# Fitting a helical minibinder to a face of ribonuclease 3

An exposed β-sheet is awkward to grip, offering little depth in which to bury a side chain. This site on bacterial ribonuclease 3 combined a small nonpolar patch with threonine hydroxyls and charged residues, including lysines from an adjoining helix. A binder had to cover the patch while compensating the polar groups for the water they lost.

Target: MQSIESLLGYSFRDKRLLTQALTHSSAVSEGRSDGPDYQRLEFLGDAVLQLVVSQVLMSRYPQRSEGDLSFIRSEIVRKETVADRGEKIGILDHVITGASLASAENAAFRTLAAETVEALLGAVFLDGGWDAARGVTILVLGDLPNPGDGLKGAKSHLQEIIQSRFDGDVPTYTVEEVNRGVPENRFRAAVFHAKRLLGTGLGRSKKRAEESAAEKALRKLKKP

Starting binder, 63 residues: MSRKEREAEERKVRNYLRARDLVEAGVPPEEKEDLANFLEMFLQPDMPPALREGARALLAKVR

Computed backbone of the complex, before any changes:
Amino acid sequence: MQSIESLLGYSFRDKRLLTQALTHSSAVSEGRSDGPDYQRLEFLGDAVLQLVVSQVLMSRYPQRSEGDLSFIRSEIVRKETVADRGEKIGILDHVITGASLASAENAAFRTLAAETVEALLGAVFLDGGWDAARGVTILVLGDLPNPGDGLKGAKSHLQEIIQSRFDGDVPTYTVEEVNRGVPENRFRAAVFHAKRLLGTGLGRSKKRAEESAAEKALRKLKKP
Amino acid sequence: MSRKEREAEERKVRNYLRARDLVEAGVPPEEKEDLANFLEMFLQPDMPPALREGARALLAKVR
Repeated sequence: MQSIESLLGYSFRDKRLLTQALTHSSAVSEGRSDGPDYQRLEFLGDAVLQLVVSQVLMSRYPQRSEGDLSFIRSEIVRKETVADRGEKIGILDHVITGASLASAENAAFRTLAAETVEALLGAVFLDGGWDAARGVTILVLGDLPNPGDGLKGAKSHLQEIIQSRFDGDVPTYTVEEVNRGVPENRFRAAVFHAKRLLGTGLGRSKKRAEESAAEKALRKLKKP
Repeated sequence: MSRKEREAEERKVRNYLRARDLVEAGVPPEEKEDLANFLEMFLQPDMPPALREGARALLAKVR
């Protein structure tokens, strides 16, 4: 089993920060650890992750719009993506948890993986500063994905196609809240060009619903 | 009613009329799903009752 410091490519000056980052709240609440748990480090690590990814995207894609960069960043920092990376590097073998978590379902372990990665980034930042946190973040995420057309925001892509085909026209959107008790599909959007309905989509926010509607519209416009 | 409430209701009416016009123009089979999805936006509890009833009637024609 590789040490956690070897997995991160970073050696902590203050080992207590490392232990804290690896301590789930269940271990503290069940008396298996005196704490502190990783929650405050996770809070900081979320900001570290956002900033590192933002900086890399700004440098790597100087000609992409803010909307495109925001969309790409959201995919990279999505909990599922971070969980996949944490599991791939073996982070769960090193986490200190309570007994209640040991019998939990796979979804709980994916949440644990993502939160622990963020806590470790927060710990590295406090221990080694910005350059260390940036380096560890890039190592954990691996090379950031090449965004290709698939990572470009669907709204931006649709607007480019409509403007190109119809001399400066733009699509228009309408959005309504439709499922107040269903967070992932709370909003529905419809996208139009002139009087034509191009597509609909669902999302957890108005913006995500609009992106989903635009994705539907793009699939329709692929046909000759 | 406030200015914001009036503007919101006018927008809902305009969008309903867009949906009605699409149904009346005849909907290609490949577009029926999205039109039904659009019409379902008018079935929410905060929609005026006339729009909810109208949307149900239009949905019956699409499905």

All structures were computed, and every statement about binding came from a prediction of interface quality, not an experiment.

Initially, the binder's second helix laid Phe38 against target Ala190, Phe192 and Leu197, and Met41 across target residues 174–176 and Arg188. Binder Asp34 and Asn37 hydrogen-bonded to target Thr200, while Asn15, on the first helix, bonded to target Thr174. Each design was built on, and compared with, the best one so far, called the template.

## 1. K12R

With K12R, the binder was more likely to bind, by the model. Lys12, on the first helix, had only grazed target Glu176, whereas arginine formed a salt bridge with it. The longer reach and broad guanidinium group probably suited that carboxylate better. This became the template.

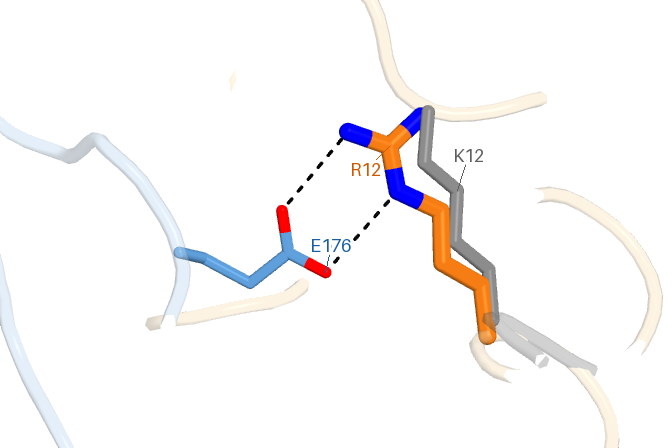
K12R beside target Glu176, with the old side chain gray, the new one orange and target residues blue. These views use one predicted model apiece and draw its polar contacts as dashes; some don't hold up in repeat predictions, and the text doesn't count them.

## 2. Q44S

Q44S left predicted binding essentially unchanged. Gln44, in the loop after the second helix, had rested on target Val178; serine just brushed target Glu177. Elsewhere, binder Glu31 gained a salt bridge to target Arg196 and Met41 reached target Ala189, while Leu35 left target Leu197. These shifts may have cancelled out, and the edit was not kept.

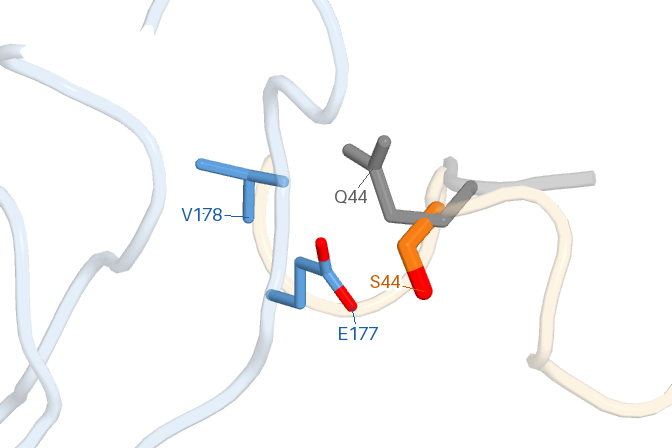
Q44S with target Glu177 and Val178.

## 3. E53R

The model found the binder about as likely to bind after E53R. Neither side chain at this third-helix position made lasting contact with the target, presumably why reversing the charge mattered so little. The template stayed.

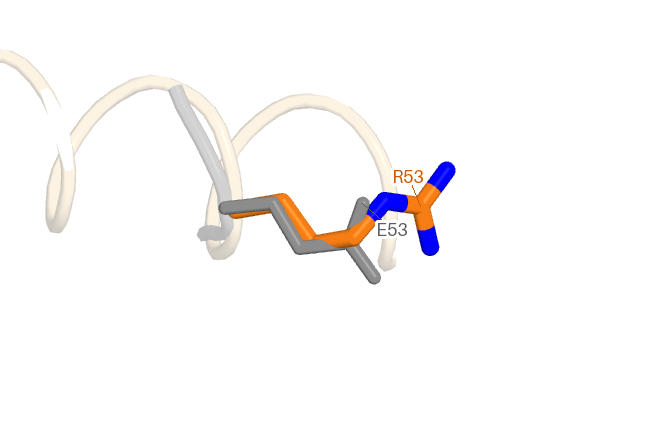
E53R, with no target residue close enough to draw.

## 4. K32R

K32R was predicted to make no real difference to binding. It preserved the charge at a second-helix position where neither residue engaged the target. Neighbouring Glu31 picked up a salt bridge to target Arg196, without evident benefit, and the edit was set aside.

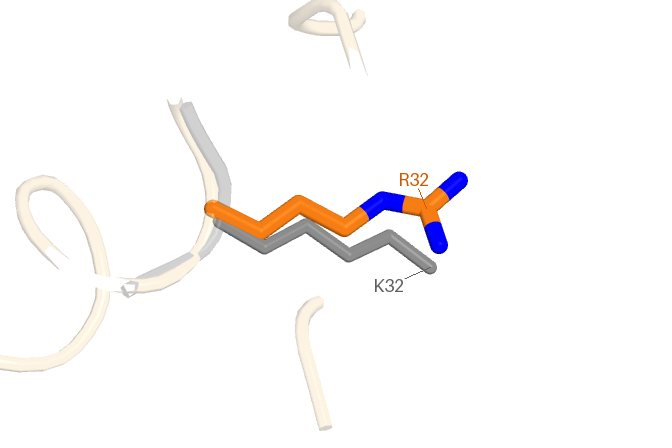
K32R, with no target residue within drawing range.

## 5. R12I/L22Y/M41D

R12I/L22Y/M41D was predicted to diminish binding greatly, and the complex could not be placed reliably. Isoleucine could not retain Arg12's salt bridge, and tyrosine added bulk where Leu22 had skimmed target Phe192, Lys195 and Leu197. Aspartate replaced Met41's flexible, nonpolar cover with a charge near target Glu176. Any of these could have contributed; none was kept.

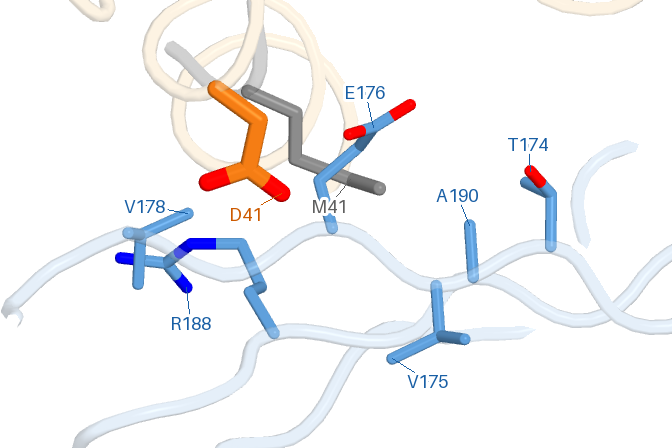
M41D laid onto the earlier design's pose, with target Thr174, Val175, Glu176, Val178, Arg188 and Ala190.

## 6. N37Q

N37Q made the binder less likely to bind, by the model. Like asparagine, glutamine lay against target Arg188 and Thr200 and hydrogen-bonded to the latter. However, binder Glu33 lost its salt bridge to target Lys216, and Asp34 lost its packing on Thr200 and its bond to that residue's backbone. The extra methylene seemed to disturb the neighbours, so Asn37 stayed.

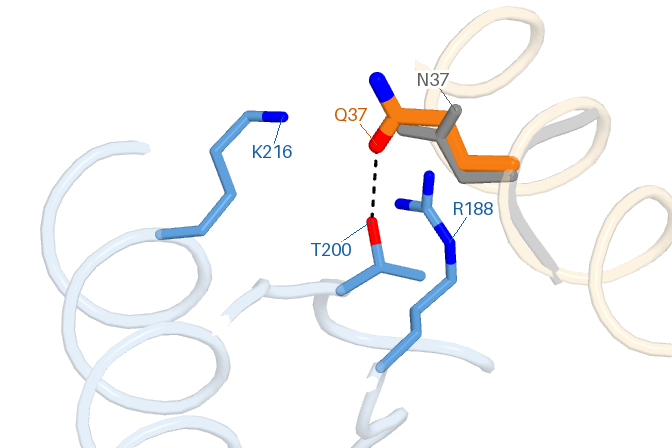
N37Q among target Arg188, Thr200 and Lys216.

## 7. R12N/R18L/E40Y

Predicted binding fell sharply with R12N/R18L/E40Y. Asn12 scarcely reached target Glu176 and Tyr40 found no stable partner, so the salt bridges to target Glu176 and Arg188 disappeared. Leu18 kept arginine's contact with target Phe192 and added Lys195. Binder Asn37 gained a hydrogen bond to Arg188, but Asn15 and Phe38 lost packing on target Thr174 and Leu197, respectively. The missing charge pairs were a plausible cause, though no edit was isolated. The template stood.

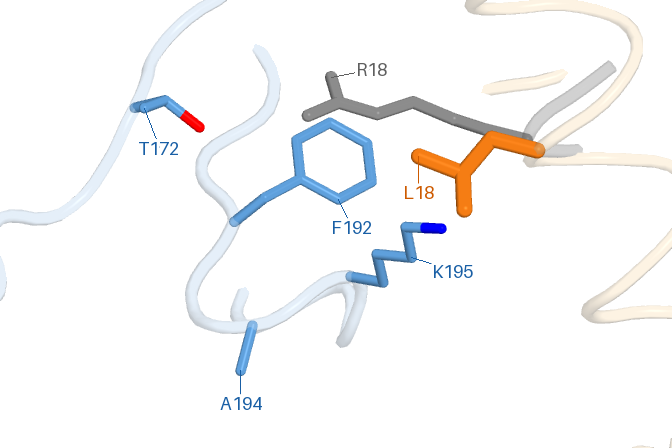
R18L with target Thr172, Phe192, Ala194 and Lys195.

## 8. N37D

N37D was predicted to diminish binding. Aspartate retained asparagine's contacts and added a salt bridge to target Arg188, but binder Glu40 lost its own bridge to that arginine, suggesting competition. Phe38 also slipped off target Leu197. New contacts from binder Asp34 to Leu197 and Glu31 to target Arg196 apparently did not compensate, and the edit was dropped.

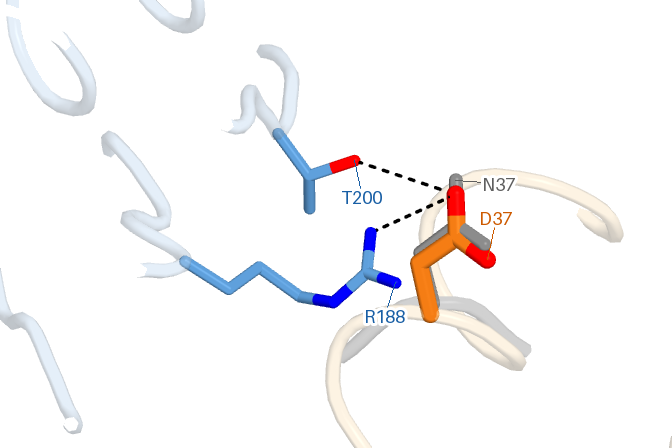
N37D beside target Arg188 and Thr200.

## 9. E31D/F38I/Q44F/M47H

E31D/F38I/Q44F/M47H was far less likely to bind, by the model, which gave no trustworthy arrangement. Glu31 had hardly touched target Arg196, while loop residues Gln44 and Met47 had leaned on target Val178 and Glu176. Swapping Phe38's flat ring for a shorter, branched side chain may have uncovered the nonpolar patch, but the other edits could have shared the blame. All were discarded.

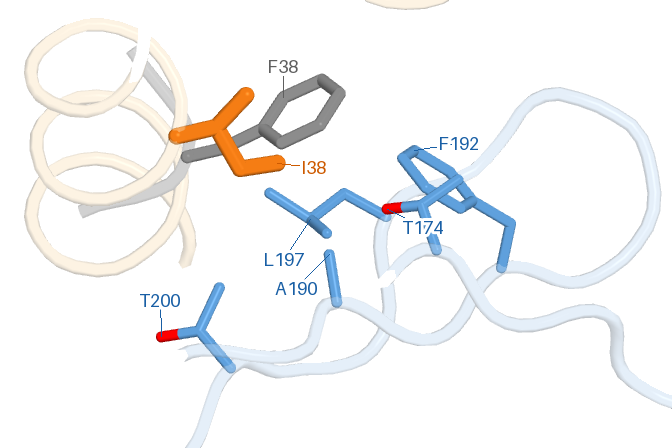
F38I with target Thr174, Ala190, Phe192, Leu197 and Thr200.

## 10. L35F

L35F lowered the predicted likelihood of binding. Both side chains packed against target Leu197 from the second helix, and binder Arg12 even gained packing on target Glu176. The contacts did not explain the decline. Leu35 was retained.

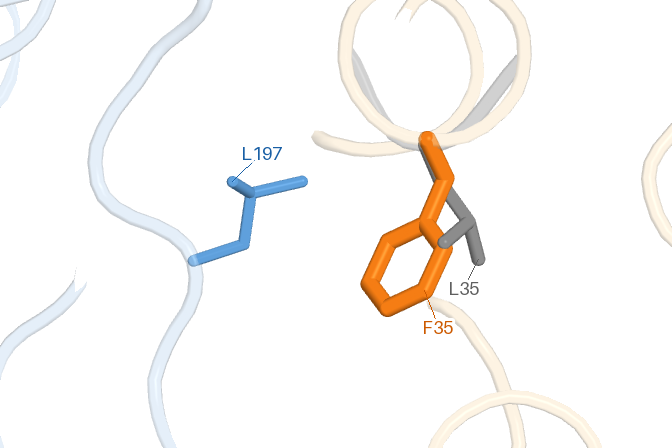
L35F next to target Leu197.

## 11. N15S/D34Y/N37E/F38T

A steep drop in predicted binding followed N15S/D34Y/N37E/F38T, with no dependable model of the complex. Tyrosine could not reproduce Asp34's salt bridges to target Lys216 and Lys220, and threonine offered much less nonpolar surface than Phe38. The asparagines bonding to target Thr174 and Thr200 were replaced too. Individual effects were inseparable, and the template remained.

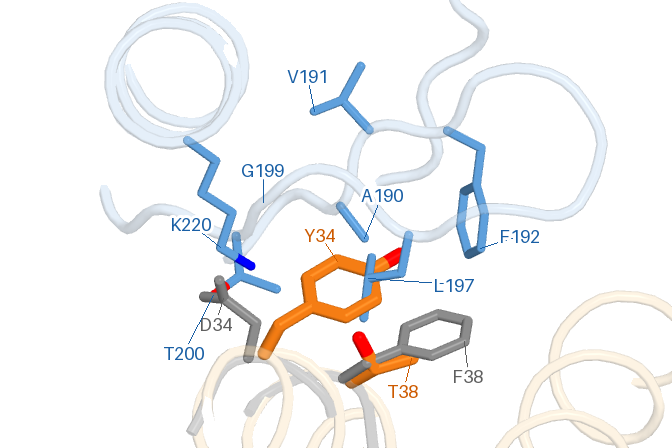
D34Y and F38T laid onto the earlier design's pose, with target Ala190, Val191, Phe192, Leu197, Gly199, Thr200 and Lys220.

## 12. E9Y/E31D/Q44S

E9Y/E31D/Q44S was predicted to boost binding. Where Glu31 had merely approached target Arg196, Asp31 formed salt bridges with both Arg196 and Lys220. First-helix position 9 stayed clear of the target, and Ser44 again gave up target Val178 for a faint touch on Glu177. Binder Asp34 took over packing on target Leu197 from Leu35.

As Q44S alone had been neutral, the shorter carboxylate was an attractive explanation, but it was never tested singly and had also appeared in design 9. All three edits entered the template.

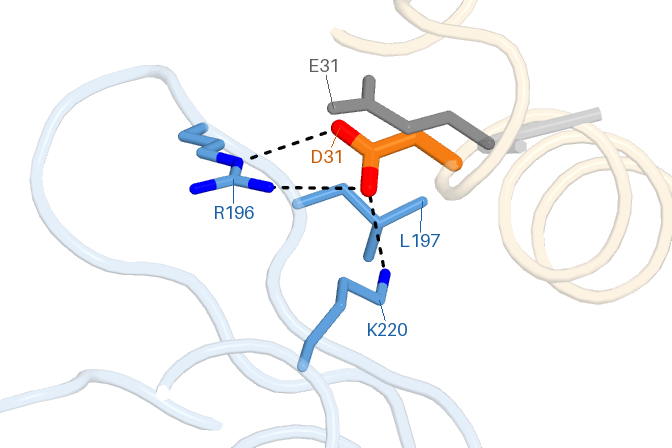
E31D with target Arg196, Leu197 and Lys220.

## 13. M47Y

By the model, M47Y left the binder less likely to bind. Tyrosine preserved methionine's packing on target Glu176 and added a hydrogen bond, so the contacts offered no clear reason. An exposed hydrogen bond can be worth little when water serves equally well. Met47 stayed.

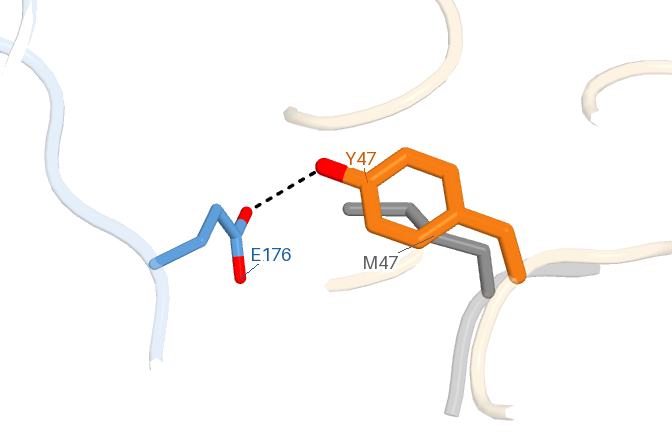
M47Y beside target Glu176.

## 14. N15L

N15L was predicted to diminish binding severely. Leucine still packed on target Thr174 but could not hydrogen-bond to it, probably leaving the hydroxyl covered and unpartnered. Binder Asp34 and Met41 also lost packing on target Thr200 and Val175, respectively, although Asn37 gained a backbone hydrogen bond with target Arg188. The edit was not adopted.

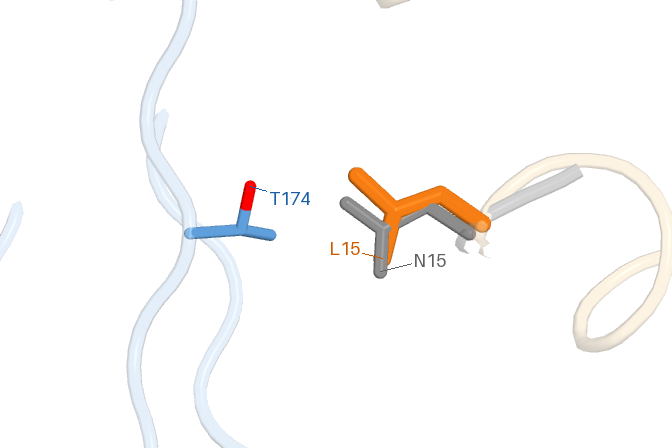
N15L against target Thr174.

## 15. K32R/F42I/L43M/E53R

With K32R/F42I/L43M/E53R, the binder became more likely to bind, by the model. None of these second- and third-helix positions contacted the target steadily, before or after. Binder Met41 shifted from target Thr174 and Val175 onto Val178, which Ser44 now also touched. K32R and E53R had each been neutral on an earlier template, so F42I and L43M may have adjusted the helix end, though neither was isolated. All four were kept.

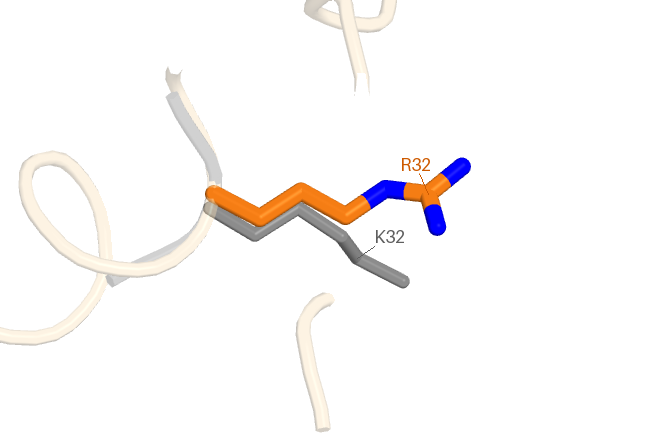
K32R, with no target residue near enough to show.

## What this target wanted

Design 15 was the best overall, with a confidently modelled interface and far better predicted binding than the start. It carried E9Y/K12R/E31D/K32R/F42I/L43M/Q44S/E53R.

Final binder: MSRKEREAYERRVRNYLRARDLVEAGVPPEDREDLANFLEMIMSPDMPPALRRGARALLAKVR

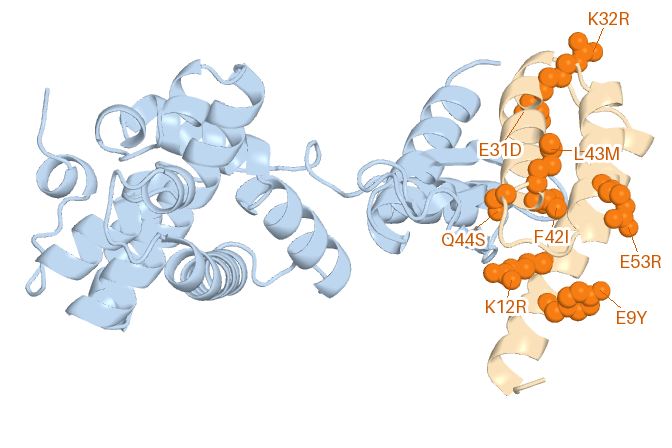
The final complex, target pale blue and binder pale orange, with side chains differing from the start as orange spheres.

The predictions favored a nonpolar centre, with binder Phe38 over target Ala190, Phe192 and Leu197, and Met41 along the neighbouring strands, although both were replaced only in combinations. Beside it they favored short, neutral amides: Asn15 for target Thr174 and Asn37 for target Thr200.

Around the rim, they favored complementary charges. Binder Arg11 and Arg12 met target Glu176, while carboxylates at 30, 31, 33 and 34 faced the target's Arg196, Lys216 and Lys220 cluster. Binder Glu40 and Asp46 paired with target Arg188 and Arg180, respectively.

The predictions argued against losing the hydrogen bond at binder position 15, lengthening or charging residue 37, putting the tested aromatics at 35 or 47, and stripping several established contacts at once. An added polar contact helped predicted binding in some settings, but not when it displaced an existing partner.